The starting design was a 119-residue nanobody set against the strands of a cytosolic protein from Bacillaceae, of which the sequence here may be a single domain.

Target: MPILRPIMGRFEKQCETSDQHLDPTLQTRYYKKNSSELFLLLEQLLRRKQNLRIISSSREHGEIAAELNGAKKCFAVITVTGLMPLETAVDITISTEQSSPLGIYPTLKKELLSLYDAINNEFEFIGAGRYGNK

Starting design: QVQLVESGGGLVQPGGSLRLSCAASGSTSNIFRMGWYRQAPGEQRESVASMNRAGGPYYADSVKGRFTISRDNAKNTVALQMNSLKPEDTAVYYCHALQYRGSRILHYWGQGTQVTVSS

Here is the predicted structure of the unmutated complex.
Amino acid sequence: MPILRPIMGRFEKQCETSDQHLDPTLQTRYYKKNSSELFLLLEQLLRRKQNLRIISSSREHGEIAAELNGAKKCFAVITVTGLMPLETAVDITISTEQSSPLGIYPTLKKELLSLYDAINNEFEFIGAGRYGNK
Amino acid sequence: QVQLVESGGGLVQPGGSLRLSCAASGSTSNIFRMGWYRQAPGEQRESVASMNRAGGPYYADSVKGRFTISRDNAKNTVALQMNSLKPEDTAVYYCHALQYRGSRILHYWGQGTQVTVSS
């Protein structure tokens, strides 16, 4: 199998989660809370974060877009999807227009996982990747 | 730029069904939401249904249980199956796409397709 995939990936300007992600830390995370409640509380959590500015928030569509102004300017889209009354998926996409000499992807992944860490501190995490990763 | 092309409108009797389809072309990377809005004469354009990138659907209360949205991210298409149609569903239906380019929020609209529910 090609070993170049990780090297090429370091220069990607987008990092996003999915249930089937090959990186277990980037698999979609699930929480034991109603999706409407989680969305509202998540929005409040994000408004409290320093260096994060919400640019769009749609409860109807389960979507929050925000600008992250850390060492590198990044753009986050957080998606909240209710599956069952107490089973809600949270997906994150982080992107940037900036670059780094050795690749920007590790920075994007760090920002994404930092957002998940904040979310895990507020809500009861129940599993990732449709619970193959606990 | 993104272009949206709709199809599937028409005239149908109350209780009937229609399926709307929309395809996006052009610079379609980072389309995060696709869906449908409608506008009846003299009314404001209103959201009908949408689907986010993760496959999460939204439905307006007036269409829940009757309409089903589906999306194919690989083909950049969205479809709306409309069942149990009522005269109040009569409107021009517009395909909508939302794209994030950095912090810019870009909205794209189709030309609209007429749906008429009448005896």

All structures and binding outcomes here were computed rather than measured. Residues are numbered sequentially along each chain, without an antibody numbering scheme.

In the binder's CDR1 loop, F32 rested on target V77 and T93, while R33 hydrogen-bonded to target H61 and formed a salt bridge with E63. In CDR2, S50 and N52 also hydrogen-bonded to target H61, Y58 covered the target's helical E60 and H61, N52 and A54 lay against target T79, and R53 paired with target E16. In CDR3, Y100 hydrogen-bonded to target E63 and sat over A65 and V77, while S103 met target F75.

Carrying N30I, the binder formed a predicted interaction far stronger than that of the starting design. This CDR1 asparagine had only grazed target Q14, whereas isoleucine settled against it, and binder R33 and N52 both gained packing with target E63. A branched hydrocarbon probably covers the nonpolar part of the glutamine side chain better than an amide does. The variant became the current lead.

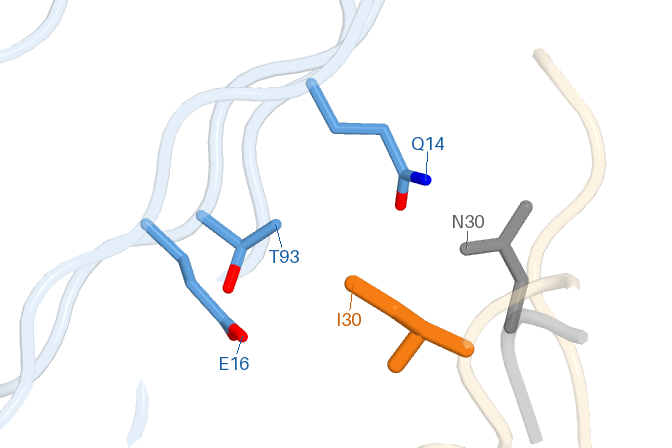
N30I beside target Q14, E16 and T93, with the old side chain in gray, the new one in orange and target residues in blue. Here and below, any dashes link polar atoms that lie close in one sampled model; only those that persist from model to model count as bonds in the text.

According to the structural model, S50G left binding about the same. Removing the CDR2 hydroxyl cost a hydrogen bond to target H61, and binder N52 eased off target E63, but CDR3 gained packing with target E63 and I55. The serine's bond seems to have been dispensable or compensated. The change was not kept.

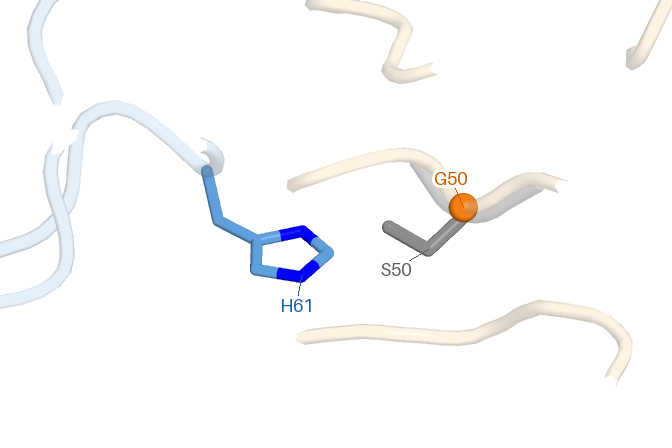
S50G next to target H61.

Variant F32Q+S103V showed a loss in predicted affinity. Glutamine gave up the ring's contact with target T93 and hydrogen-bonded to E63 and T79, while valine in CDR3 pressed more closely on target I55 and F75. However, binder Y100 lost its hydrogen bond to target E63, and N52 its packing with target T79. The new contacts may have displaced better ones, though neither change was tested alone.

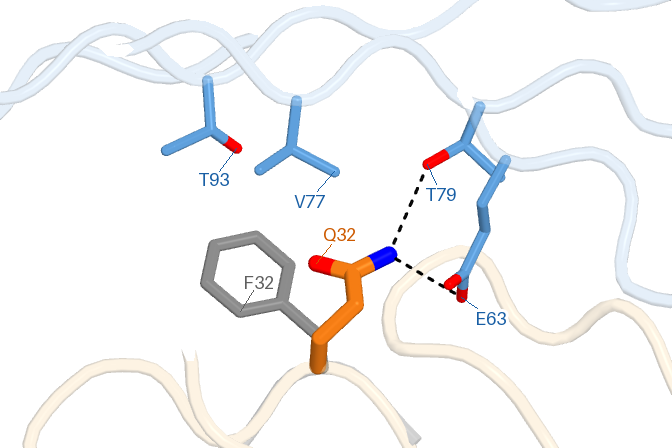
F32Q among target E63, V77, T79 and T93.

In the Y100P variant, the modelled interaction was weakened. Tyrosine had offered a hydroxyl to target E63 and a ring to A65 and V77. Proline lay against target F75 instead, and the binder shifted its pose. The likely cost was losing a side chain suited to both the acid and its nonpolar neighbours, although proline's backbone constraint may also have strained CDR3.

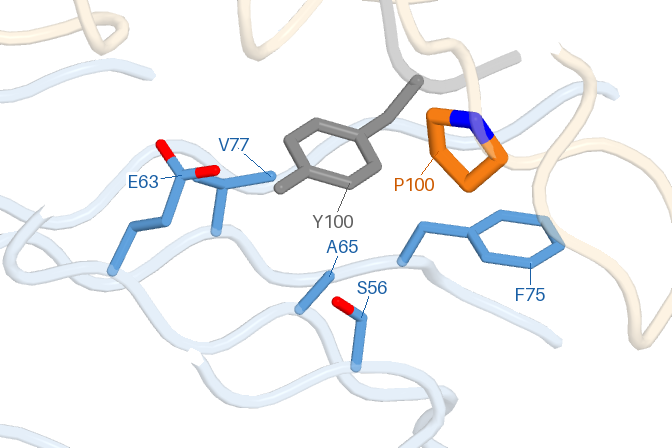
Y100P with target S56, E63, A65, F75 and V77.

With R33E+Y58N in place, the binder was predicted to fall far short of the current lead. It could no longer be placed reliably on the target, so there were no new contacts to read. Glutamate put a negative charge where arginine had paired with target E63, and asparagine removed the ring covering target E60 and H61. Repulsion and lost packing are both plausible causes.

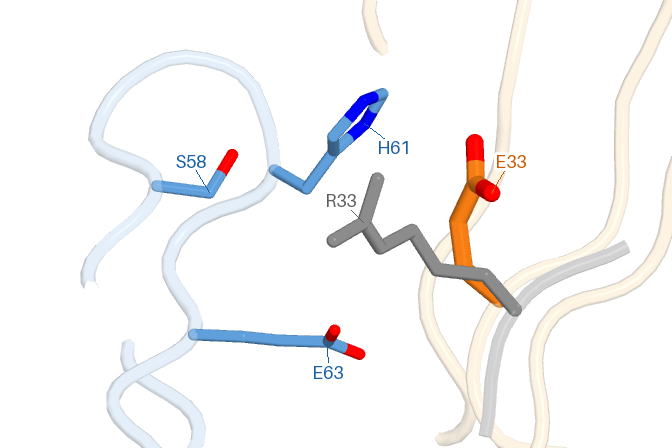
R33E near target S58, H61 and E63.

Carrying A54G, the binder matched the current lead in predicted binding. With or without its methyl group, this CDR2 position only skimmed target T79, T81 and D91, which may be why it mattered so little. Elsewhere, binder Y100 gained packing with target E63, while R33 and N52 lost some contact. The current lead still carried only N30I.

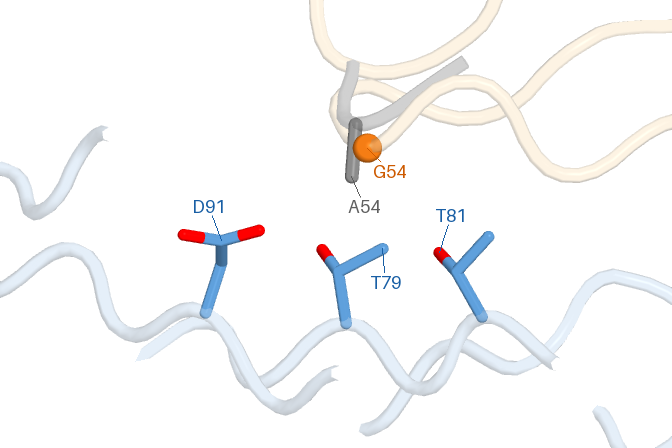
A54G facing target T79, T81 and D91.

According to the structural model, I105S sharply decreased binding. The CDR3 isoleucine had merely brushed target S56, and serine made no lasting contact. Farther off, the hydrogen bonds from binder R33 to target H61 and from binder Y100 to target E63 disappeared, while the backbone of binder G102 bonded to target E97. The direct contact hardly explains so large a loss, so isoleucine may help hold the loop in shape.

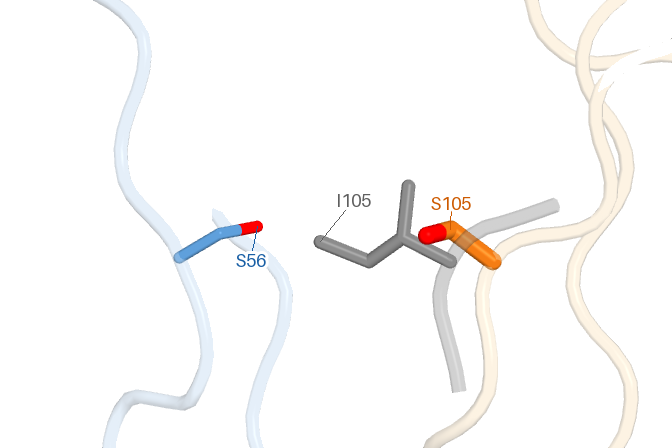
I105S beside target S56.

Variant Y58W+I105L came out with lower computed affinity. Tryptophan covered target E60 and H61 as tyrosine had, while leucine lost the faint contact with target S56. Binder R33 also gave up its hydrogen bond to target H61 and its packing with E63. Either the larger ring or the differently branched CDR3 side chain could have disturbed the fit.

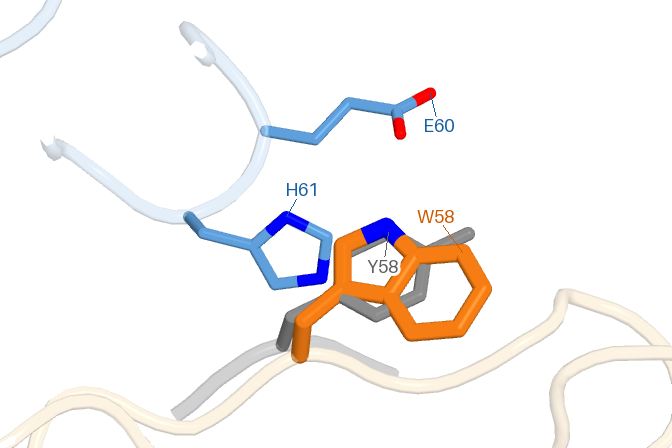
Y58W with target E60 and H61.

In the S29F+A54G variant, the predicted interaction was strengthened. Phenylalanine in CDR1 came lightly against target Q14, where serine had made no stable contact, and glycine stayed at the fringe of target T79, T81 and D91. Binder I30 gained packing with target E16, N52 a hydrogen bond to target T81, and Y100 packing with target E63, although R33 lost its bond to target H61. Since A54G alone had been neutral, the gain points to S29F or to the combination, perhaps through better seating of neighbouring residues. Both changes joined N30I in the current lead.

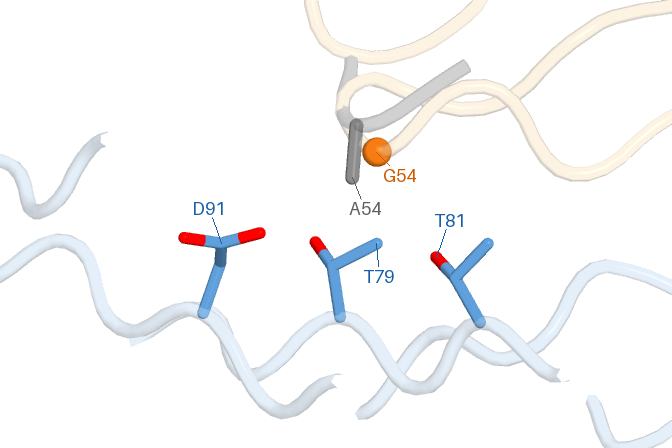
A54G, from the S29F+A54G variant, with target T79, T81 and D91.

With G54S+G102M in place, the binder underperformed the current lead in the prediction. Serine added hydrogen bonds to target T79 and D91. In CDR3, glycine had hovered by target I55 and F75, whereas methionine leaned on target E97, which also formed a salt bridge with binder R101. These added contacts do not explain the loss, and both changes were dropped.

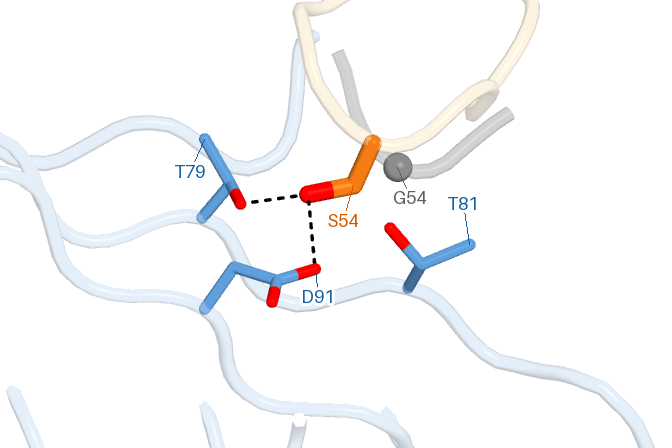
G54S alongside target T79, T81 and D91.

Carrying R33V, the binder was expected to bind far more weakly than the current lead. Arginine had lain against target H61 and paired with E63, and with valine no dependable binding arrangement emerged. As a single change, this isolated position 33. Together with the earlier glutamate variant, it suggests that the site needs a long, positively charged side chain.

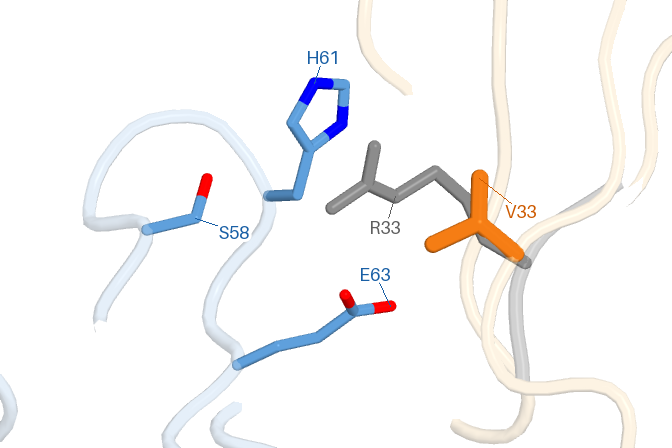
R33V laid onto the earlier design's pose, with target S58, H61 and E63.

According to the structural model, F32Y+G102T greatly decreased binding. Tyrosine kept the ring's contacts with target V77 and T93 and added a hydrogen bond to S95. Threonine bonded to target E97 through both backbone and side chain, and binder F29 and R101 engaged that residue too, while binder N52 lost its bond to target T81. The loops may have been drawn into a poorer arrangement, but the pairing left the cause open.

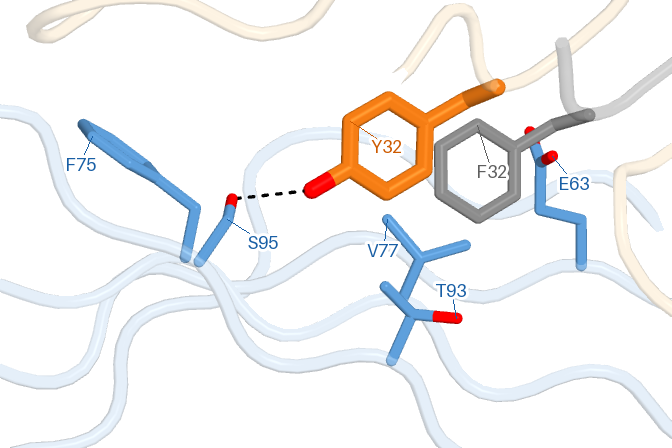
F32Y among target E63, F75, V77, T93 and S95.

Variant G102S showed a large loss in predicted affinity. Serine exchanged glycine's glancing contacts with target I55 and F75 for a hydrogen bond to E97, and CDR1 gained contacts with target Q14. Methionine, threonine and serine at this position had all engaged target E97, each in a poorer variant. Glycine may permit a CDR3 backbone shape that side chains disfavor.

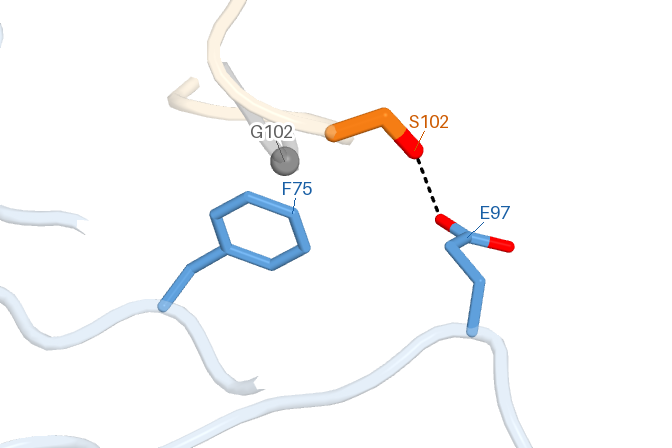
G102S with target F75 and E97.

In the Y100F+R104S variant, the modelled interaction was severely weakened. Phenylalanine stayed on target A65 and V77 but, lacking the hydroxyl, lost both the hydrogen bond and the packing with E63. Binder position 104 had no persistent target contact before or after. The missing hydroxyl is the more visible explanation, though removing the arginine could have mattered through charge or loop shape.

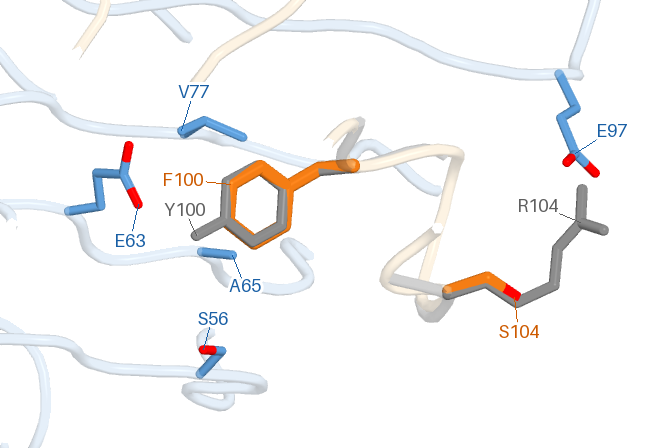
Y100F+R104S with target S56, E63, A65, V77 and E97.

With F32N in place, the binder was predicted to outperform the current lead. The smaller asparagine gave up close packing with target V77 and T93, only skirting them and E63. Meanwhile, the backbones of binder T28 and I30 hydrogen-bonded to target Q14, and R33 regained its bond to target H61, although binder N52 lost contacts with target E63 and T81. A short amide may let CDR1 settle without competing for target E63, as the longer glutamine perhaps had. The change was kept.

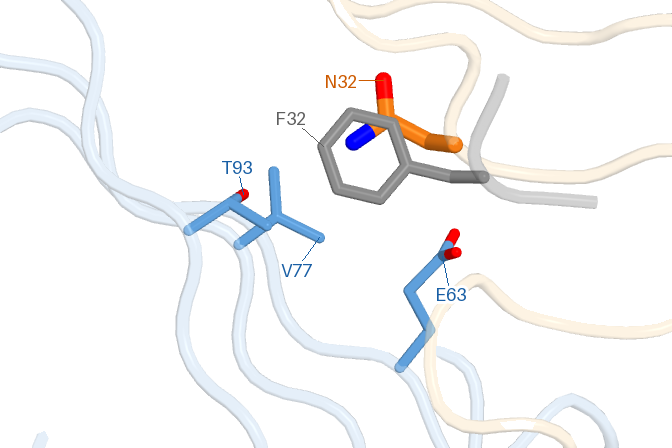
F32N near target E63, V77 and T93.

The best design overall was S29F+N30I+F32N+A54G, which had a confidently modelled interface and far better predicted binding than the start.

Final design: QVQLVESGGGLVQPGGSLRLSCAASGSTFIINRMGWYRQAPGEQRESVASMNRGGGPYYADSVKGRFTISRDNAKNTVALQMNSLKPEDTAVYYCHALQYRGSRILHYWGQGTQVTVSS

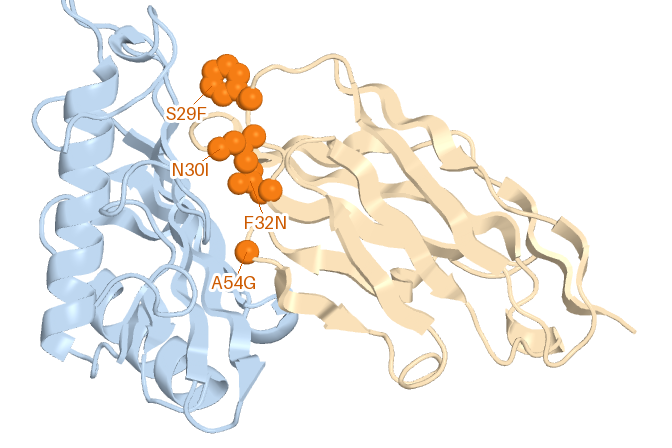
The whole final complex, with the target in pale blue, the binder in pale orange and side chains that differ from the start as orange spheres.

The predictions favor a binder built around target H61 and E63. Binder R33 supplies reach and positive charge there, and Y100 supplies a hydroxyl for target E63 with a ring over A65 and V77. CDR2 surrounds this core, with N52 bonding to the target backbone at H61 and G62, Y58 covering target E60 and H61, and R53 pairing with target E16, though none of these was changed alone. In CDR1, the predictions favor hydrophobic isoleucine at 30 against target Q14, E16 and T93, a small amide at 32, and phenylalanine at 29, at least alongside glycine at 54 in CDR2.

They also favor keeping binder G102 and I105, however little these touch the target. The things to avoid are removing the charge at 33, replacing the tyrosine at 100, adding a side chain at 102, and counting on extra hydrogen bonds for their own sake, especially to target E97, where new contacts consistently accompanied weaker predicted binding.